# Reading a nanobody interface on a Mytilus RNase H-like protein

The target is a reverse transcriptase RNase H-like domain-containing protein from Mytilus, possibly just one domain of it. Our starting binder is a nanobody of 125 residues. All structures and binding outcomes here are computed predictions, and none comes from an experiment.

Target sequence: MRVIIPGRSFISYLLNIAHSVKELHHHVTLNSSCKNDLLLWHKFLDQWNGISFFIDDNIVNASDFDLYTDAASTVGFGGYFKNRWFQALWPVEMKLDTELSLSMAYMELYPIVIAAIIWGNEWSGNRILFHCDNMATVLIIKKGRSKSLEIMRLMRRLTWCSAKYNVIIYATHVAGKCNTIADALSRLQMDRSRQLCPTASVEPCHCPPHSEILWN

Starting binder: QVQLVESGGGVVQPGRSLRLSCAASGSISSIVVMGWYRQAPGKQRELVASIYIESGIKNYADSVKGRFTISRDNSKNTMYLQMNSLKPEDTAVYYCYAHSLETDSSGNPVVDLYWGQGTQVTVSS

Folding the sequences together gives this model.
């Protein structure tokens, strides 16, 4: 059994806090962010059954399920999985911060995290292949890390979903011309999306609010 | 150009109800989403509820689910927020907002954001 530790960035963060408290031996007041991270670590350990969540012979041999997502930087994002779909405009909160310029990699990663929140429970015991037309995003998912603090907040959320649902997550590059359903959804082009996939469900899946993406 | 006018704010006791209204005028055919944000003193502006015009999908903040209902009257281009079982924590300025899907001069899609002026809701004993 081969073990890869998902959530390495999350575990590293908690270990740094633990070393800081251990070395001081004094009254240390944890801020609310540190308390929240410790609570998430506790939940992770309670759910971990001592069997690898990350690479399991059964999971590695399971059939891949294909996830398609896309982002349109001036409009929104969308996702498609087994005839079910979601689409949304970018949260207003992301536009209110005029001093923050979000990268394309962040915008492409956002719908992947949304999909994991919406459908992750259904993915348990399977491999989920993310088809993404942004190579920077593919590499971030593959390595599990980024120097961007904002991207790492999304990656920690994605890694938590992977651990919680016992899912192997892969990403691969797809040319934008081959991601037509997700592109149409990201632009709110409903007539186009219906023509491209007439068997898709009548009702979309609800996207969680931005506050749920950031662990609150 | 889209203009949004809110009404219905006021002072009420806990447990009572209010209904906010938002009338849209101008280039309303391009509106794809309408909804409400609120901002309490010293806090960030937060989403309360939204509705996607074409799909009819409604979204609610967890803090208001089951108590608030968003709806829209297509004939009057008016959106409503029914606020039941109000709590002191609901005290805030409530802003109507709308997204319009438009095309820039280069033919690229772009979403514009419009806000109302806000209406005060105060819940106190």
């Amino acid at each position: 059994m081969r073990v890869i530790i998902p959530g390495r960035s999350f575990i590293s963060y908690l270990l740094n806090i633990a070393h800081s408290v251990k070395e001081l031996h004094h009254h240390v007041t944890l801020n609310s962010s540190c308390k929240n991270d410790l609570l998430l670590w506790h939940k992770f350990l309670d759910q971990w059954n001592g069997i690898s969540f990350f690479i399991d012979d059964n999971i590695v041999n399971a059939s891949d399920f294909d996830l398609y997502t896309d982002a349109a930087s001036t409009v929104g994002f969308g996702g498609y999985f087994k005839n079910r779909w979601f689409q949304a405009l970018w949260p207003v909160e992301m536009k209110l911060d005029t001093e923050l310029s979000l990268s394309m990699a962040y915008m492409e990663l956002y719908p992947i995290v949304i999909a994991a929140i919406i459908w992750g429970n259904e993915w348990s015991g399977n491999r989920i292949l993310f088809h993404c037309d942004n190579m920077a995003t593919v590499l971030i998912i593959k390595k599990g890390r980024s120097k961007s603090l904002e991207i790492m907040r999304l990656m920690r959320r994605l890694t938590w979903c992977s651990a919680k649902y016992n899912v192997i997550i892969y990403a691969t590059h797809v040319a934008g011309k081959c991601n037509t359903i997700a592109d149409a959804l990201s632009r709110l082009q409903m007539d186009r999306s219906r023509q491209l996939c007439p068997t898709a469900s009548v009702e979309p899946c609800h996207c969680p609010p931005h506050s749920e993406i950031l662990w609150n | 150009q889209v203009q949004l006018v809110e009404s219905g704010g006021g002072v009420v006791q806990p447990g009572r109800s209010l209904r906010l209204s938002c009338a849209a005028s101008g280039s309303i055919s391009s509106i794809v989403v309408m909804g409400w944000y609120r901002q309490a003193p010293g806090k960030q502006r937060e989403l309360v509820a939204s509705i996607y015009i074409e799909s009819g999908i409604k979204n609610y903040a967890d803090s208001v689910k089951g108590r608030f209902t968003i709806s829209r009257d297509n004939s009057k281009n008016t959106m409503y927020l029914q606020m039941n079982s109000l709590k002191p924590e609901d005290t805030a300025v409530y802003y109507c907002y709308a997204h319009s899907l438009e095309t820039d001069s280069s033919g690229n899609p772009v979403v514009d954001l419009y806000w109302g002026q806000g209406t005060q809701v105060t819940v106190s004993s």

Residues are numbered sequentially along each chain, without an antibody numbering scheme. The binder's CDR3 lies across the target's T74, V75, L89 and V92, and its framework residues Y37 and W115 also rest on target V92. CDR1 touches the target's L89 and L188, while CDR2 reaches from target A88 to the loop around P204 and H206.

Each variant is compared with the incumbent, the best design so far.

## I57Q

Does binding go down after I57Q? No, it is predicted to stay level, and the incumbent stands.

In CDR2, I57 lies against the target's P204 and H206. Glutamine keeps the P204 contact and hydrogen-bonds to H206. Elsewhere, binder Y52 gains contact with target L188, while binder Y97 loses target V92. These exchanges may simply cancel.

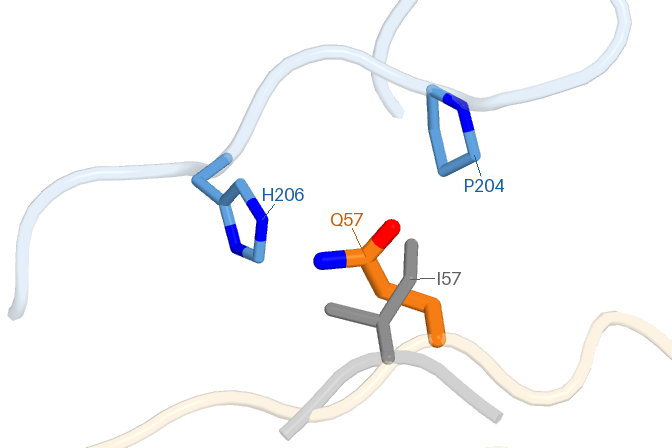
I57Q beside the target's P204 and H206, with the old side chain gray, the new one orange and target residues blue. The close-ups each come from a single predicted structure, whose polar contacts are dashed; the text counts only contacts that most of the models share.

## N59L

How does N59L affect affinity? It has no discernible predicted effect and is not kept.

This CDR2 asparagine only grazes the target's H206 and C207, and leucine just brushes C207. Binder Y37 gains a hydrogen bond to the backbone of target V92, but the new hydrophobic side chain seems to find little to bury itself against.

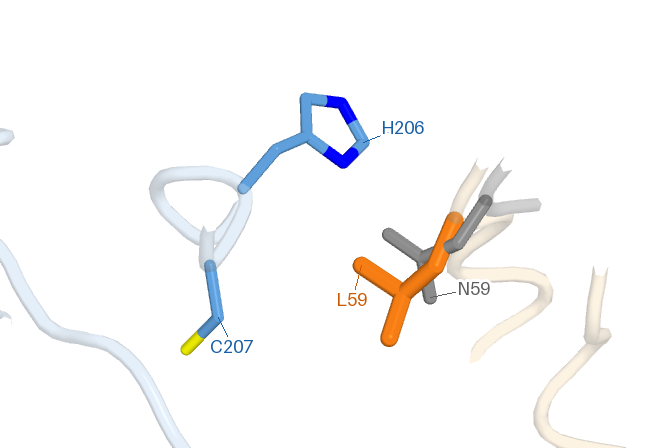
N59L with the target's H206 and C207.

## L101D

What would you expect from L101D? Expect much weaker binding, so the incumbent stays.

In CDR3, L101 rests on the target's V75. The aspartate variant has no reliably modelled placement, so its contacts cannot be read. A short, charged side chain is probably a poor partner for valine, since it must shed water without a compensating interaction.

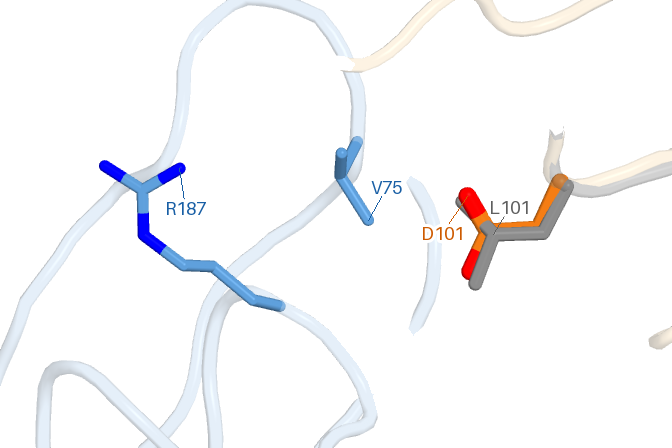
L101D laid onto the earlier design's pose, with the target's V75 and R187.

## H99I

Does H99I weaken binding? Yes, the predicted drop is large, and the mutation is discarded.

H99, in CDR3, sits against the target's L89. Isoleucine might seem a natural partner for leucine, yet the variant yields no trustworthy pose. Perhaps the position needs a polar group, or cannot accommodate a side chain that branches so close to the backbone.

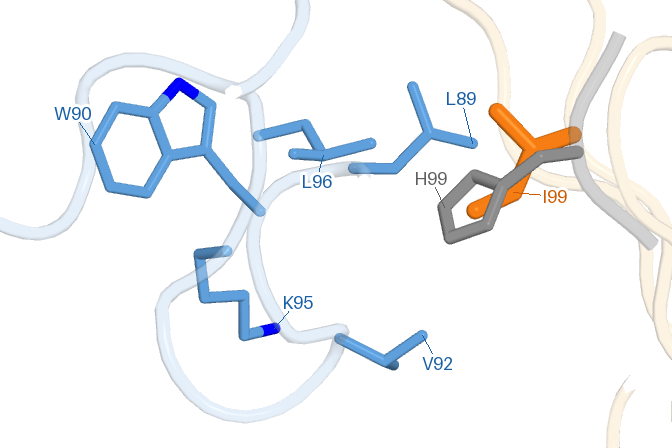
H99I among the target's L89, W90, V92, K95 and L96.

## V32D

What is the effect of V32D on affinity? Predicted affinity falls sharply, and valine stays.

V32, in CDR1, touches the target's L188. With aspartate, the placement of the binder becomes uncertain. The likely problem is a carboxylate where a small hydrocarbon side chain used to meet leucine.

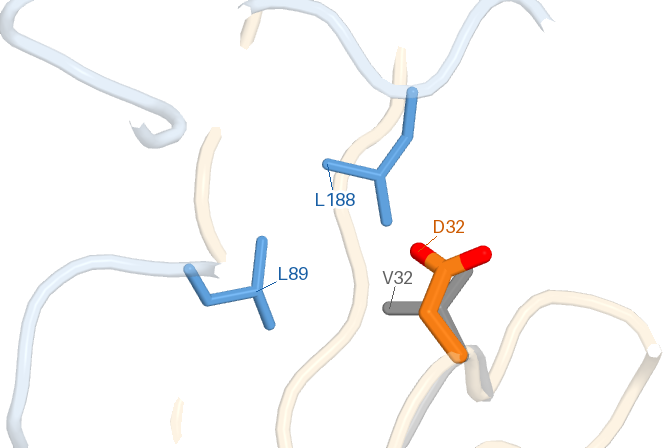
V32D laid onto the earlier design's pose, with the target's L89 and L188.

## L101F

What should happen with L101F? Expect far weaker binding, leaving the incumbent in place.

Phenylalanine preserves the hydrophobic character that leucine brings to the target's V75, but no dependable pose emerges. Taken with the aspartate result, this suggests that position 101 needs leucine's size and shape as well as its nonpolar surface.

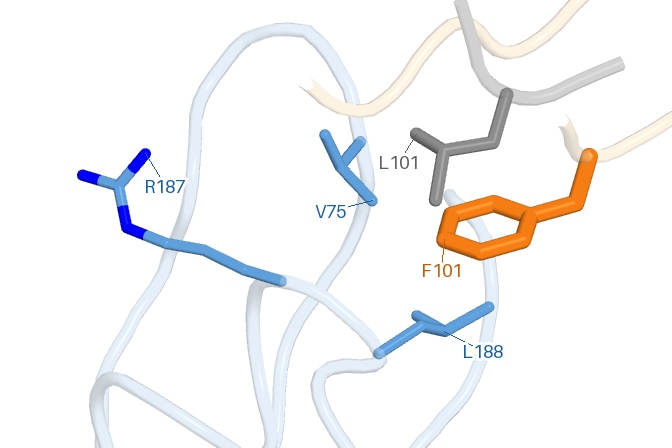
L101F with the target's V75, R187 and L188.

## Y52K

Is binding reduced by Y52K? Yes, it is predicted to be greatly reduced, and the variant is dropped.

Y52, in CDR2, lies on the target's A88 and hydrogen-bonds to the backbone of target L89. The lysine variant cannot be positioned with confidence. Its flexible, charged chain probably cannot replace a rigid ring that both covers the strand and holds a hydroxyl in place.

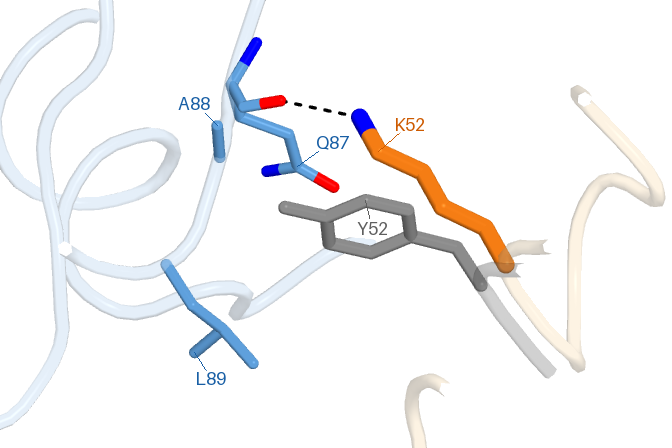
Y52K beside the target's Q87, A88 and L89.

## L113N

What does L113N do to affinity? Computed affinity decreases greatly, so leucine remains.

L113, in CDR3, joins the binder's Y37, Y97 and W115 around the target's V92. Asparagine leaves the binding mode unresolved, plausibly because a shorter, polar side chain opens this hydrophobic cluster.

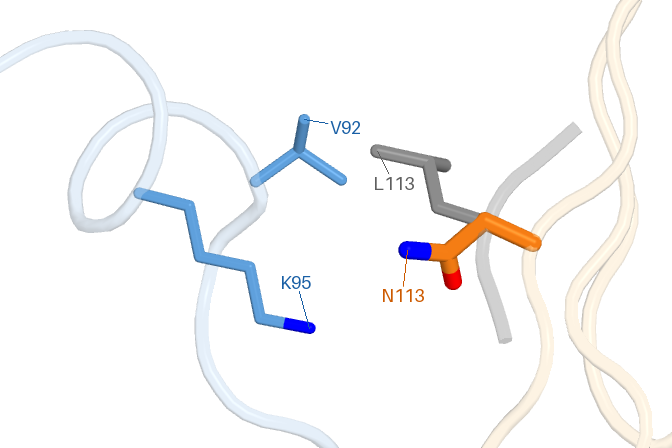
L113N with the target's V92 and K95.

## H99Q

What would you expect of H99Q? Expect stronger binding, probably. This variant becomes the incumbent.

Glutamine leans on the target's L89 just as histidine did, so the contacts do not explain the gain. Both residues are polar and unbranched near the backbone, unlike isoleucine, and glutamine's flexibility may let it fit more comfortably.

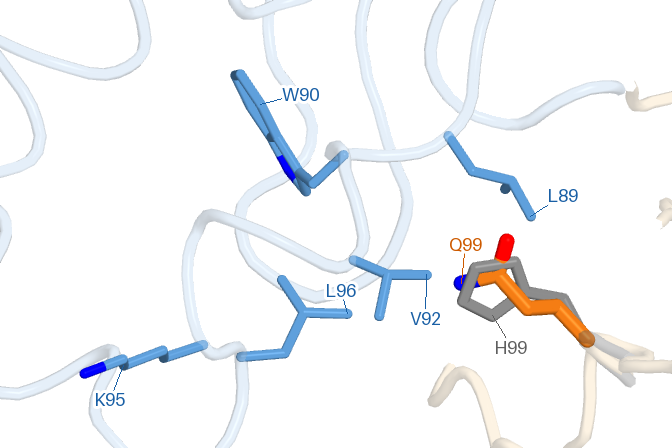
H99Q among the target's L89, W90, V92, K95 and L96.

## V32Y

Does binding decline when V32Y is added? Yes, it is predicted to decline steeply, and the incumbent keeps H99Q alone.

Binder V32 now touches both L89 and L188 of the target. With tyrosine, there is no credible pose to inspect. Since a charged residue and a bulky one both fare badly, this spot appears to suit something compact and nonpolar.

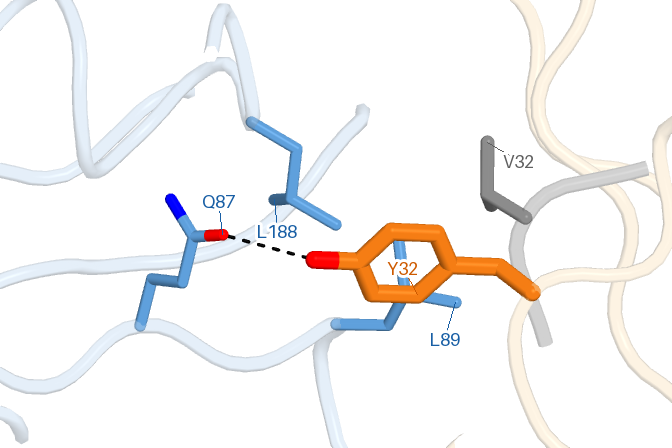
V32Y with the target's Q87, L89 and L188.

## I53V

How does affinity respond to I53V? The prediction shows no clear change, and the mutation is left out.

Neither isoleucine nor valine at this CDR2 position makes lasting contact with the target. Trimming a methyl group here presumably leaves the interface undisturbed.

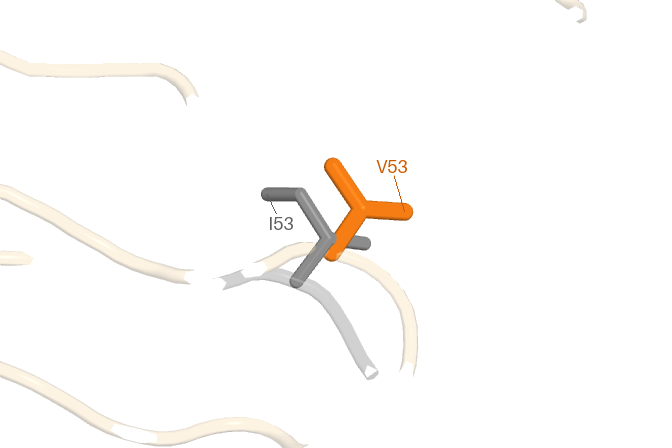
I53V, with no target residue close enough to be drawn.

## V111A

What would you anticipate from V111A? Expect much stronger binding. The incumbent now carries H99Q/V111A.

In CDR3, V111 presses against the target's V75 and L89. With alanine, the binder's backbone at this position hydrogen-bonds to the backbone of target T74 and to target K95. Binder Q99 also gains a hydrogen bond to K95, and binder I57 gains packing against target H206, although binder V33 loses target L89.

The smaller side chain may let CDR3 settle closer, making backbone interactions worth more than valine's bulk.

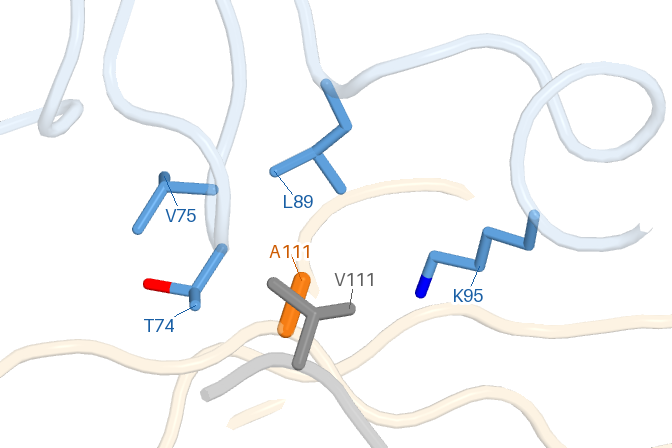
V111A with the target's T74, V75, L89 and K95.

## I57Q again

Does I57Q lower binding on this background? No, predicted binding rises, and the mutation joins the incumbent.

Where isoleucine lay against the target's P204 and H206, glutamine retains H206 and hydrogen-bonds to the backbone of target C205 and C207. Binder N59 gives up packing on H206, but bonds to the C207 backbone and touches target P209.

The same mutation was neutral earlier. H99Q/V111A may have shifted the binder enough for the amide to reach the loop's backbone, though we cannot tell which of those mutations matters.

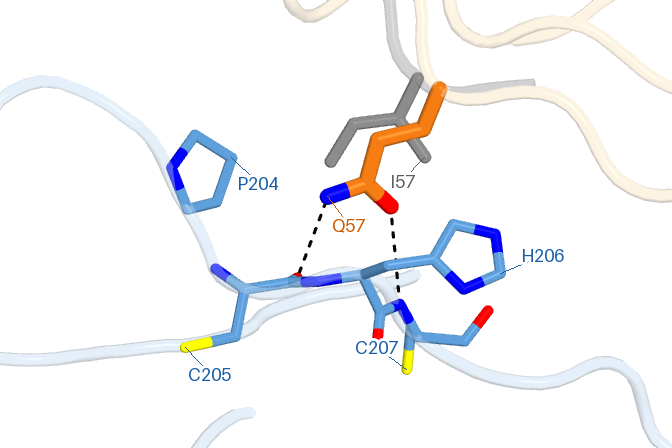
I57Q beside the target's P204, C205, H206 and C207.

## Q57E

What effect does Q57E have on affinity? Predicted affinity decreases markedly, so glutamine is retained.

Glutamate still touches the target's H206 and hydrogen-bonds to it and to the C207 backbone, but the bond to target C205 disappears. Binder V32 also loses target L188, binder S55 loses target P204, and binder K58 loses its backbone bond to H206.

Glutamine can donate and accept hydrogen bonds, whereas charged glutamate only accepts them. Since uncharged isoleucine was tolerated without donating any, the added charge is probably part of the cost.

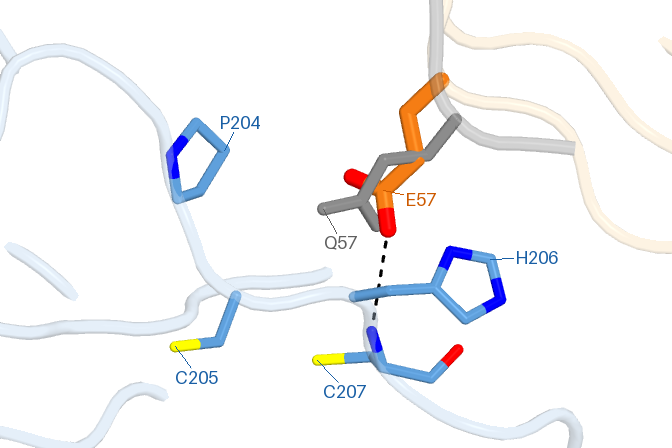
Q57E beside the target's P204, C205, H206 and C207.

## S30D

What would you expect if S30D were applied? Expect roughly unchanged binding, and the incumbent holds.

Neither serine nor aspartate at this CDR1 position engages the target consistently. Binder D62 no longer sits close to the like-charged target E212, but that brings no evident benefit.

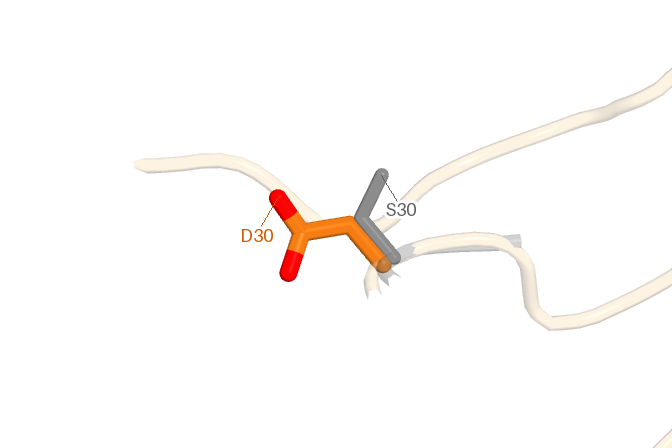
S30D, with no target residue near enough to be drawn.

## What this target wants

The best design is I57Q/H99Q/V111A, with a confidently modelled interface and much stronger predicted binding than the start.

Final binder: QVQLVESGGGVVQPGRSLRLSCAASGSISSIVVMGWYRQAPGKQRELVASIYIESGQKNYADSVKGRFTISRDNSKNTMYLQMNSLKPEDTAVYYCYAQSLETDSSGNPVADLYWGQGTQVTVSS

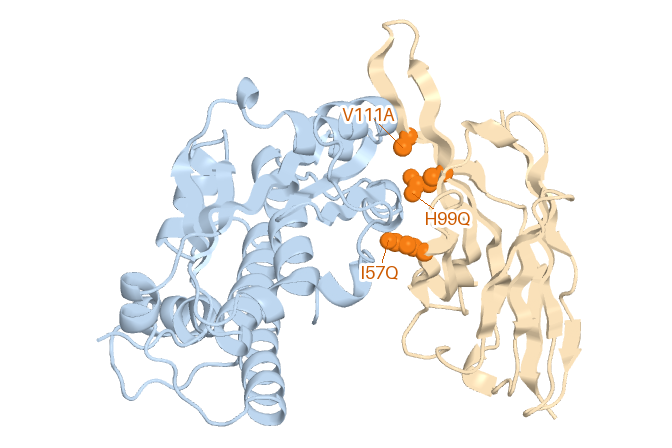
The whole final complex, with the target pale blue, the binder pale orange and the side chains that differ from the start as orange spheres.

The predictions favor closely fitted hydrophobic contacts: binder V32 against target L89 and L188, binder L101 against target V75, and binder L113 against target V92. They also favor keeping the binder's Y52 along the target's A88 and L89. The binder's Y37, Y97 and W115 complete the cluster around target V92, though they were never mutated.

Beside these contacts, the predictions favor a small residue and neutral amides. Alanine at binder position 111 accompanies backbone hydrogen bonds to target T74 and K95. In the final model, binder Q99 bonds to target K95 and the W90 backbone, while binder Q57 bonds to the backbone of target C205 and C207, a benefit seen only with the CDR3 mutations in place.

The substitutions to avoid, by these predictions, are aspartate or a bulky aromatic at binder positions 32 and 101, lysine at 52, glutamate at 57, isoleucine at 99 and asparagine at 113. The changes tried at binder positions 30, 53 and 59 make little computed difference.